The starting design is a 92-residue minibinder modelled against Sm D2, a small nuclear ribonucleoprotein from Taphrinomycotina fungi.

The target sequence is: MADLVNKPKGELTEAELARLEEYEFSSGPLSVLQQAVKNHDQVLINCRNNKKLLARVKAFDRHSNMVLENVKEMWTERRKTSSGKKGKPINRDRFISKMFLRGDGVVLVVRIPS

The binder starts as: SRYEYVLIVRILDDPGIVRRLARIHDVKERVLREHGEDELLGRMQLPAVDEEDGELYIEALIFSRSREVLEEAARRFREELGLRDIRIRRRN

Computed backbone of the complex, before any changes:
């Protein structure tokens, strides 16, 4: 396996590419997503736009592109007071029944076992 | 609020859905960027759709302030991705 991980993908046979993909899904960061789908767990996703998503993963790929369901999107806002000072942080959320999330927007994924 | 128009593309919900949505997303991002709508870039909402003849469909929603921008996106979806079930509507 280590040999396959270190080789350029252009030098791999189709069988070697299939083995490498299986390895990436079973032992790396993608294993979190695979387990979440298999066990019907929620995940908590930190996104690059400082929003967090609590959701069930319906499907994903090796690039962490995801179809998410029952999404609670969460973020924090600070509003200025009438005096111009920053107010206390306010936690905001909204519900999204289903959404596509491109993998380049993902910072961290944490599985939440039921 | 600022998004007066929506393009709706309806696609079959099968094992290839993530790849197709990623391709749709990338075409959308290119069209919006080319037309100066960078603030509309981001994630696509996928409201649930009905089962039809035993098959499940997902709708992907793409917003713009300009109908003409969405017409261009639809043209590219048809030409580059072979997508056919595309509608454009004014938002309420």
């Amino acid at each position: 396996m280590a040999d396959l991980v270190n080789k350029p993908k252009g030098e791999l046979t189709e069988a070697e590419l299939a083995r490498l993909e299986e390895y990436e899904f079973s032992s790396g960061p993608l294993s979190v997503l695979q387990q979440a789908v298999k066990n019907h767990d929620q995940v908590l996703i930190n996104c690059r736009n400082n929003k967090k998503l609590l959701a069930r993963v319906k499907a994903f790929d090796r690039h962490s592109n995801m179809v998410l369901e029952n999404v609670k999107e969460m973020w924090t806002e600070r509003r200025k007071t009438s005096s111009g000072k920053k107010g206390k942080p306010i936690n905001r959320d909204r519900f999204i029944s289903k959404m596509f999330l491109r993998g380049d927007g993902v910072v961290l994924v944490v599985r939440i076992p039921s | 609020s600022r998004y007066e128009y929506v393009l709706i593309v309806r696609i079959l919900d099968d094992p290839g859905i993530v790849r197709r949505l990623a391709r749709i997303h990338d075409v959308k991002e290119r069209v919006l960027r080319e037309h100066g709508e960078d603030e509309l870039l981001g994630r696509m909402q996928l409201p649930a759709v009905d089962e039809e003849d035993g098959e499940l469909y997902i709708e992907a929603l793409i917003f713009s302030r300009s109908r003409e921008v969405l017409e261009e996106a639809a043209r590219r979806f048809r030409e580059e991705l072979g997508l056919r079930d595309i509608r454009i509507r004014r938002r309420n």

The binder sits on a surface made mostly of strands. Its second strand and the following loop run alongside a target strand, with backbone hydrogen bonds from binder M44 to target F100 and from binder L46 to target K98. Its first helix lies next to this pairing, where L21, A22 and H25 gather around target F100 and V18 rests on a neighboring patch. Three salt bridges join binder to target: D13 to K58, D26 to R102, and R43 to E73.

All the structures and binding effects here come from calculation, and none has been measured. Each mutant is built on the best design so far, called the working design, and compared with it.

## A lysine on the first helix

What happens with K28→A, when binder K28 makes no lasting contact with the target? The mutation is predicted to stabilize the complex, and it joins the working design.

A28 doesn't touch the target either, although a backbone hydrogen bond appears between binder G42 and target R102. Alanine suits helices, so the benefit may come indirectly, through the binder's own fold.

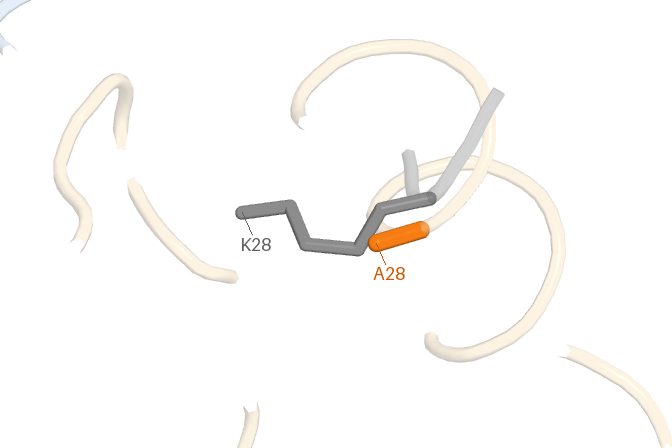
K28→A, with the old side chain gray and the new one orange; target residues, blue in these close-ups, are too distant to appear here. In every panel, a dashed line is a polar contact in that particular model; a bond that most other predictions lack is treated as absent in the text.

## Larger side chains at 26 and 46

How does the binder respond to D26→E/L46→F? Its D26 forms the salt bridge with target R102, while L46 packs against target V67, K98, M99 and F100. Predicted affinity falls sharply.

The calculation finds no reliable placement for this mutant. A phenyl ring may fit poorly where leucine sat, or the longer acid may be misplaced, but the pair can't separate these possibilities.

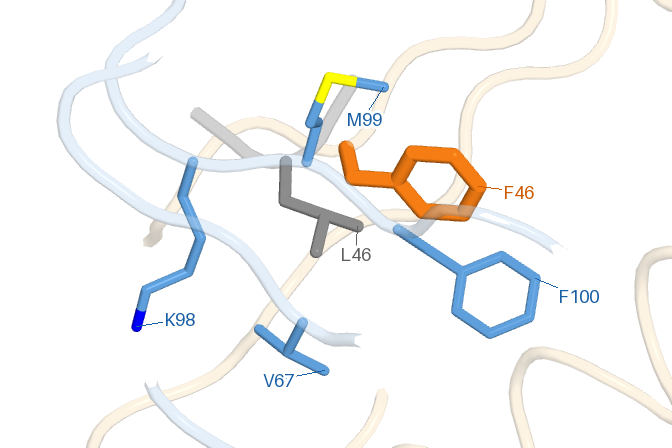
L46→F beside target V67, K98, M99 and F100.

## Two neighbors on the second strand

What does M44→F/Q45→I do? Binder M44 meets target F100 through both backbone and side chain, and Q45 only grazes target R94, I96, K98 and M99. The pair is strongly disfavored by the calculation.

F44 keeps both interactions with target F100, and I45 packs against target I96. These contacts look reasonable and don't explain the loss.

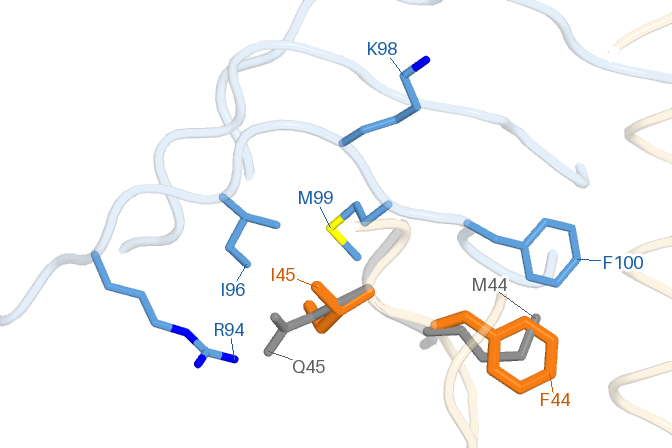
M44→F/Q45→I with target R94, I96, K98, M99 and F100.

## Proline at 44

And M44→P, at the same binder residue that pairs with target F100? This is predicted to be highly deleterious, leaving no dependable model of the complex.

Proline has no amide hydrogen to donate, and its ring restricts the backbone. It probably disrupts the strand pairing, in addition to removing methionine's packing.

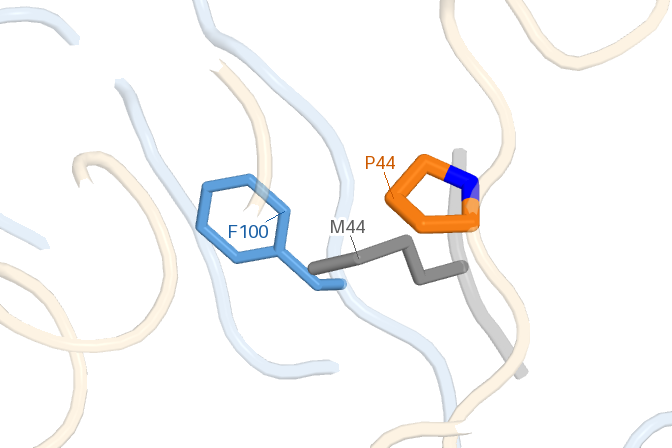
M44→P next to target F100.

## Arginine at 45

What comes of Q45→R, given how lightly the binder's glutamine touches the target? It is predicted to destabilize the complex substantially.

R45 packs on target I96 but brings a positive charge near target R94. Binder A22 also loses target F100, and G42 loses its bond to target R102. Repulsion may contribute, though the uncharged I45 was in a disfavored mutant too, so pressing against I96 could itself be unhelpful.

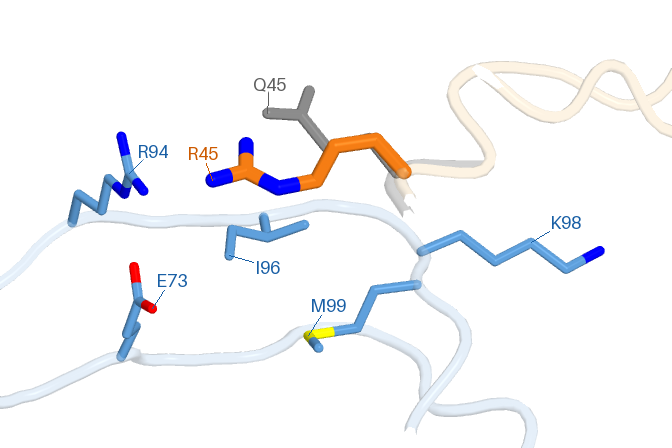
Q45→R among target E73, R94, I96, K98 and M99.

## The loop before the second strand

Binder L41 has no steady partner on the target, so what does L41→D change? Predicted affinity rises, and the working design takes on D41.

The aspartate forms a hydrogen bond with target N49. A short carboxylate is a good acceptor for an asparagine amide, and the likely gain is that a greasy residue with no role at the interface now makes a specific polar contact.

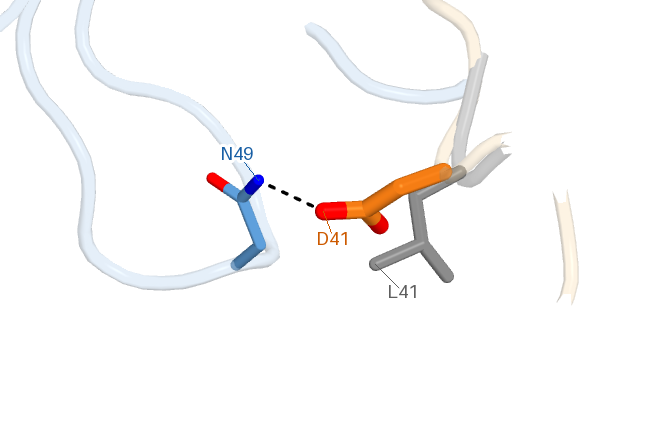
L41→D with target N49.

## Where loop meets strand

How does G42→P/R43→A fare? Binder G42 has a backbone bond to target R102, and R43 pairs with target E73 while packing on M99. The calculation disfavors this mutant heavily.

P42 keeps the backbone bond and touches target G105, but A43 only brushes target M99, F100 and L101. Binder L46 leaves target V67, while D13 gains a salt bridge to target K98. Shortening residue 43 and stiffening the loop could each be costly.

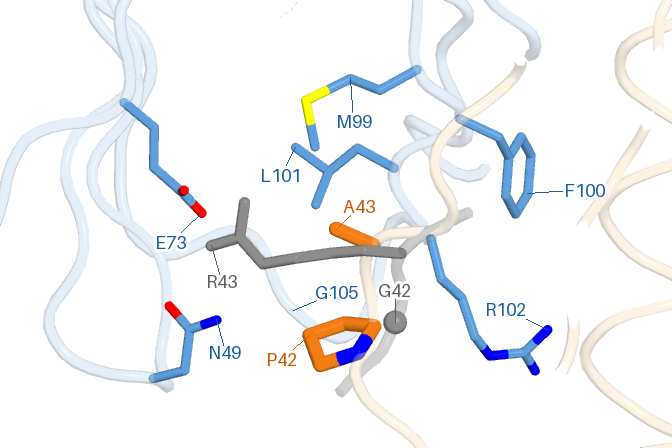
G42→P/R43→A near target N49, E73, M99, F100, L101, R102 and G105.

## Methionine at 43

What about R43→M alone, replacing the binder arginine that contacts target E73 and M99? The mutation is predicted to be deleterious, and arginine stays.

Methionine preserves the packing on target M99 but cannot form the salt bridge. In this setting it apparently gives up a charged contact and finds nothing to replace it.

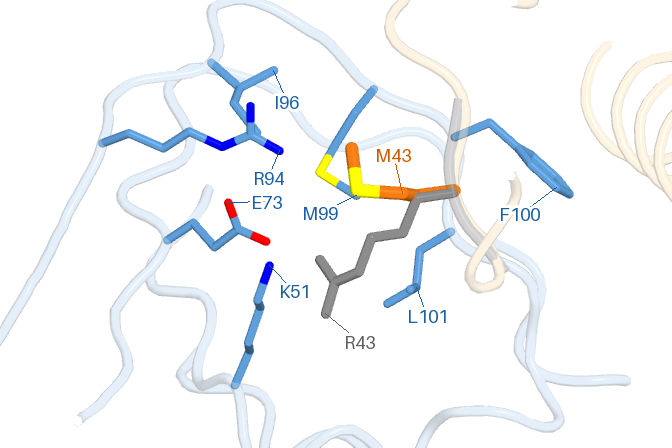
R43→M with target K51, E73, R94, I96, M99, F100 and L101.

## Tyrosine at 25

Binder H25 packs on both F100 and R102 of the target. What follows from H25→Y? Predicted affinity drops steeply.

Y25 holds only target F100. Binder A22, G42 and R43 lose their respective contacts with target F100, R102 and E73, although binder E29 gains a salt bridge to R102. Such scattered changes suggest that the bigger ring shifts how the binder sits.

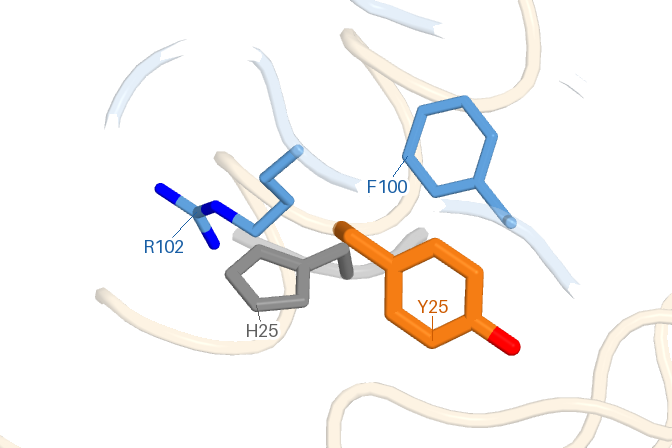
H25→Y beside target F100 and R102.

## Amides at 41 and 46

What is the effect of D41→N/L46→Q? Binder D41 bonds to target N49, and L46 lies against target V67, K98, M99 and F100. Together the mutations are predicted to destabilize the complex severely.

No convincing bound arrangement emerges. Asparagine can still form hydrogen bonds, so a polar glutamine in leucine's largely nonpolar seat is the likelier culprit, though neither change is tested alone.

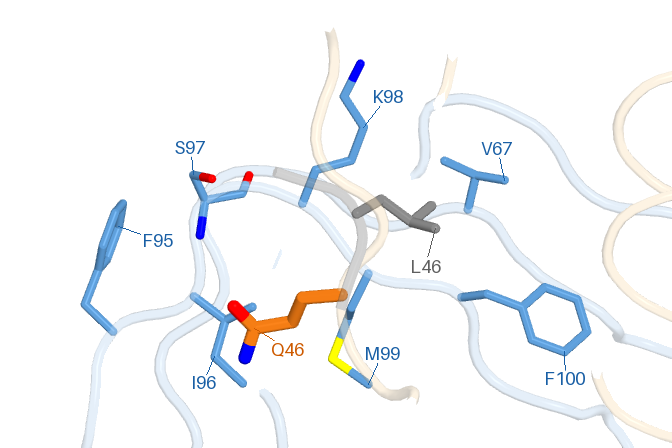
L46→Q, laid onto the earlier design's pose, with target V67, F95, I96, S97, K98, M99 and F100.

## Positions 43 and 47 together

What does R43→M/P47→G bring? Binder R43 still contacts target E73 and M99, while P47, in the third strand, just skims target S97. The combination is favored by the calculation, and both mutations enter the working design.

M43 now packs into a nonpolar patch of target C47, L53, M99 and L101. G47 only grazes target K98. Binder D26 adds packing on target R102 and binder I58 on target K98, while L46 loses target V67.

Since R43→M alone was disfavored in the same background, P47→G makes the difference here. Removing proline may free the backbone enough for methionine to settle in. Whether glycine would help without methionine is unknown.

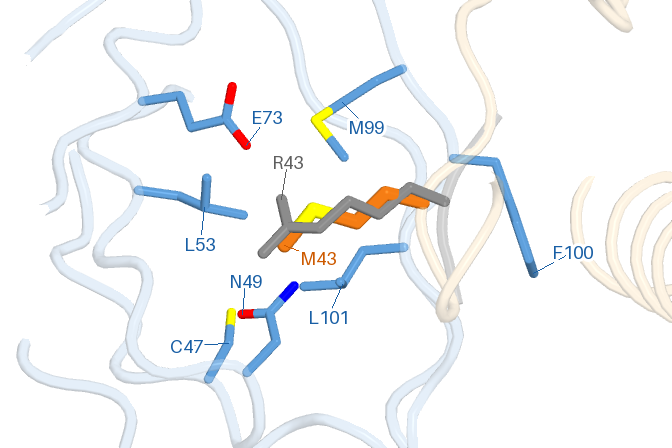
R43→M with target C47, N49, L53, E73, M99, F100 and L101.

## Phenylalanine at 25

How does H25→F compare with the binder's histidine, which still touches target F100 and R102? It is predicted to be strongly deleterious.

Like tyrosine, phenylalanine keeps F100 and loses R102, and binder D26 stops packing on that arginine too. Tyrosine's hydroxyl therefore can't be the whole problem. The site seems to prefer histidine's smaller, polar ring.

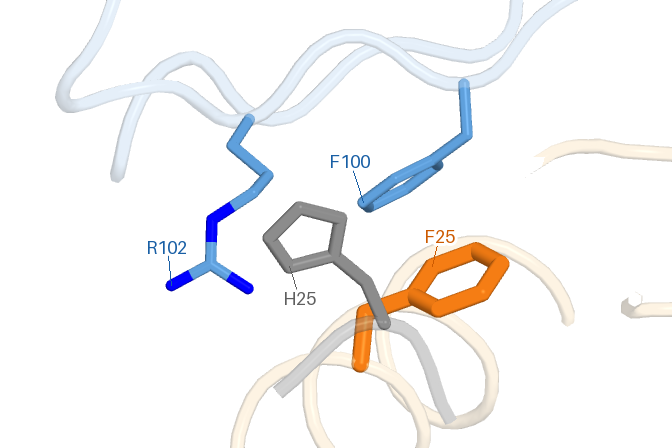
H25→F beside target F100 and R102.

## Asparagine at 26

Binder D26 both packs against target R102 and pairs with its charge. What does D26→N do? The change is predicted to be neutral, so D26 remains.

N26 and binder H25 each form a hydrogen bond with R102, and binder E29 supplies a salt bridge, though binder R33 brings a like charge close. The neighbors appear to compensate for the missing acid.

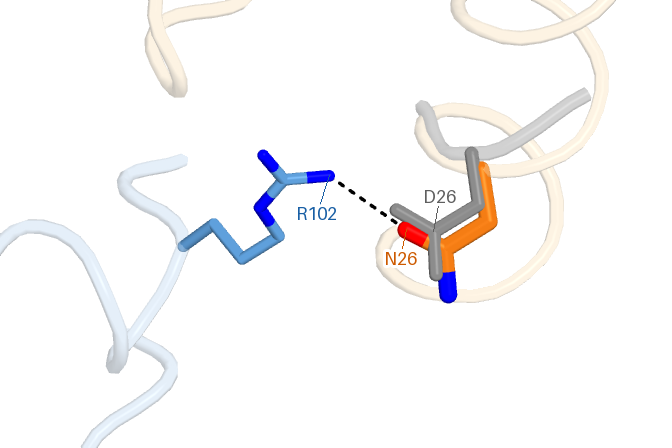
D26→N with target R102.

## Two loop positions

What happens under D13→I/L46→R? Binder D13 forms a salt bridge with target K58, and L46 packs on target K98, M99 and F100. Predicted affinity falls a long way, and the binder's position becomes uncertain.

Isoleucine can't pair with lysine, and arginine puts a positive charge where leucine lay against target K98. Either change could be responsible.

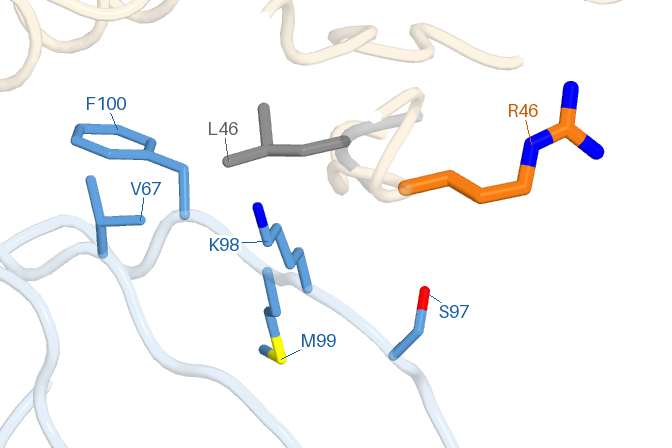
L46→R near target V67, S97, K98, M99 and F100.

## Arginine at 42

Binder G42 reaches target R102 through its backbone alone. What if it gains a side chain, with G42→R? Predicted affinity hardly moves, and glycine is kept.

R42 retains the backbone bond, packs on target R102 and D104, and forms a salt bridge with D104. Meanwhile, binder V49 loses target K98. The new contacts may be too exposed to pay for immobilizing a long, flexible side chain.

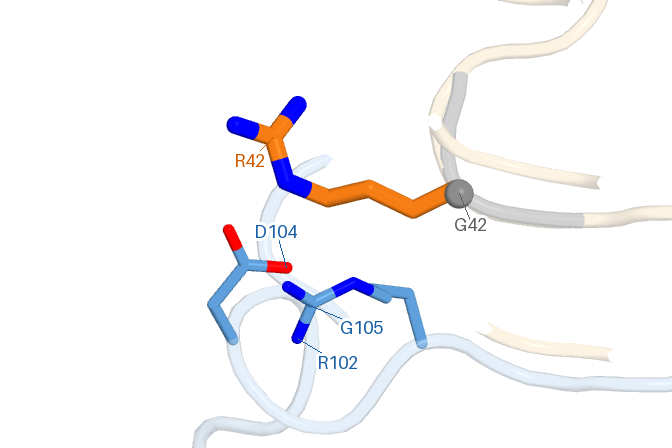
G42→R with target R102, D104 and G105.

## Alanine at 18

What is the result of V18→A, where the binder's valine rests on target A59, F60, D61 and N65? The calculation has no clear preference, and V18 stays.

Alanine loses A59 but still reaches the other three. A small side chain seems sufficient to cover this patch.

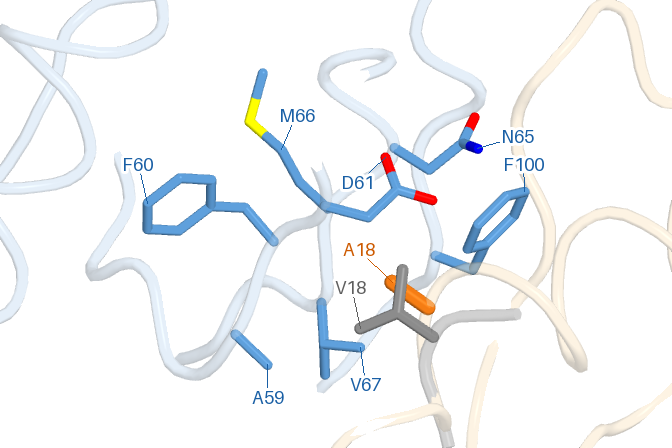
V18→A over target A59, F60, D61, N65, M66, V67 and F100.

## Helix and strand together

Binder L21 and M44 both pack on target F100, so how does L21→I/M44→R play out? It is predicted to destabilize the complex markedly.

I21 keeps its contact. R44 keeps the backbone bond, but its side chain leaves F100 for target M99 and E73, forming a salt bridge with the latter while approaching positively charged target K51. Binder D26 stops packing on target R102 and G42 loses its bond there, though binder E29 gains a salt bridge to it. Binder M43 also loses target C47. The strand appears to have been disturbed, but isoleucine may share the blame.

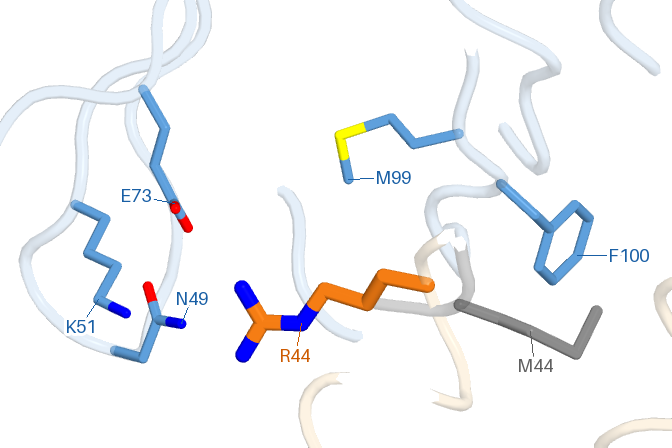
M44→R with target N49, K51, E73, M99 and F100.

## Phenylalanine at 42

What does G42→F do to the binder loop that bonds with target R102? The predicted effect is neutral, and the working design is unchanged.

F42 makes no stable target contact, even through its backbone. Instead, binder L40 forms a backbone hydrogen bond to target N49, and M43 trades target C47, L53 and L101 for R94 and I96. This stretch seems to have more than one workable arrangement, so the bond from position 42 looks dispensable.

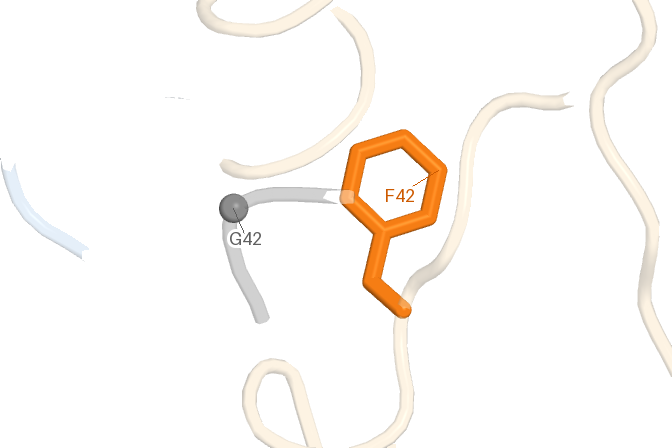
G42→F, with the old binder laid onto the new pose and no target residue near enough to draw.

## Threonine at 46

How does L46→T affect the binder's contacts with target K98, M99 and F100? The mutation is disfavored by the calculation, so leucine stays.

T46 keeps the backbone bond to K98, adds another hydrogen bond to that residue's backbone, and packs on K98 and M99. It no longer reaches F100. This is the only single mutation at 46, and together with the earlier pairs it suggests that leucine's shape and nonpolar character both matter.

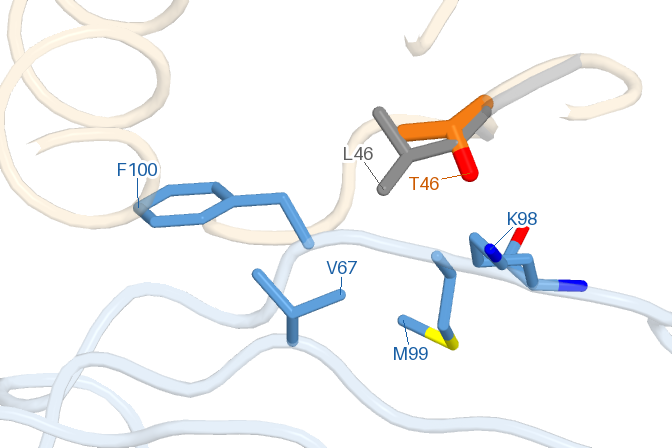
L46→T with target V67, K98, M99 and F100.

## What the target wants

The best design carries K28→A/L41→D/R43→M/P47→G. Its predicted affinity is far higher than the starting design's, and its interface is modelled with confidence.

Its sequence is: SRYEYVLIVRILDDPGIVRRLARIHDVAERVLREHGEDELDGMMQLGAVDEEDGELYIEALIFSRSREVLEEAARRFREELGLRDIRIRRRN

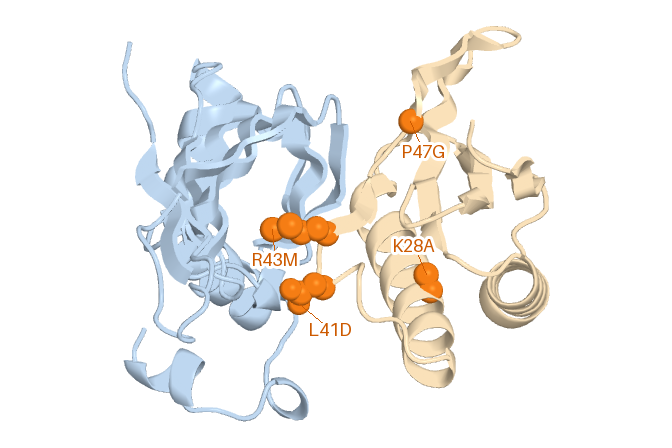
The final complex, with the target pale blue, the binder pale orange and the side chains that differ from the start as orange spheres.

The predictions favor a binder that pairs its backbone with target K98 and F100 and surrounds the F100 ring with L21, A22, H25, M44 and L46. They prefer histidine at binder position 25, leucine at 46 and, among the mutants tried, methionine at 44. Methionine at 43 is favored against the target's nonpolar patch when accompanied by glycine at 47.

Around this core, the calculations favor aspartate at binder position 41 for target N49 and alanine at 28, away from the interface. Binder position 26 can meet target R102 with either an acid or an amide, 18 accepts valine or alanine, and 42 tolerates large side chains without gaining from them. The salt bridge from binder D13 to target K58 is retained, though never tested alone.

The changes to avoid, on these predictions, are proline at binder position 44, larger aromatic rings at 25, arginine at 45 near target R94, and polar or bulky replacements for L46. An added salt bridge or hydrogen bond is not expected to make up for weaker packing around target F100.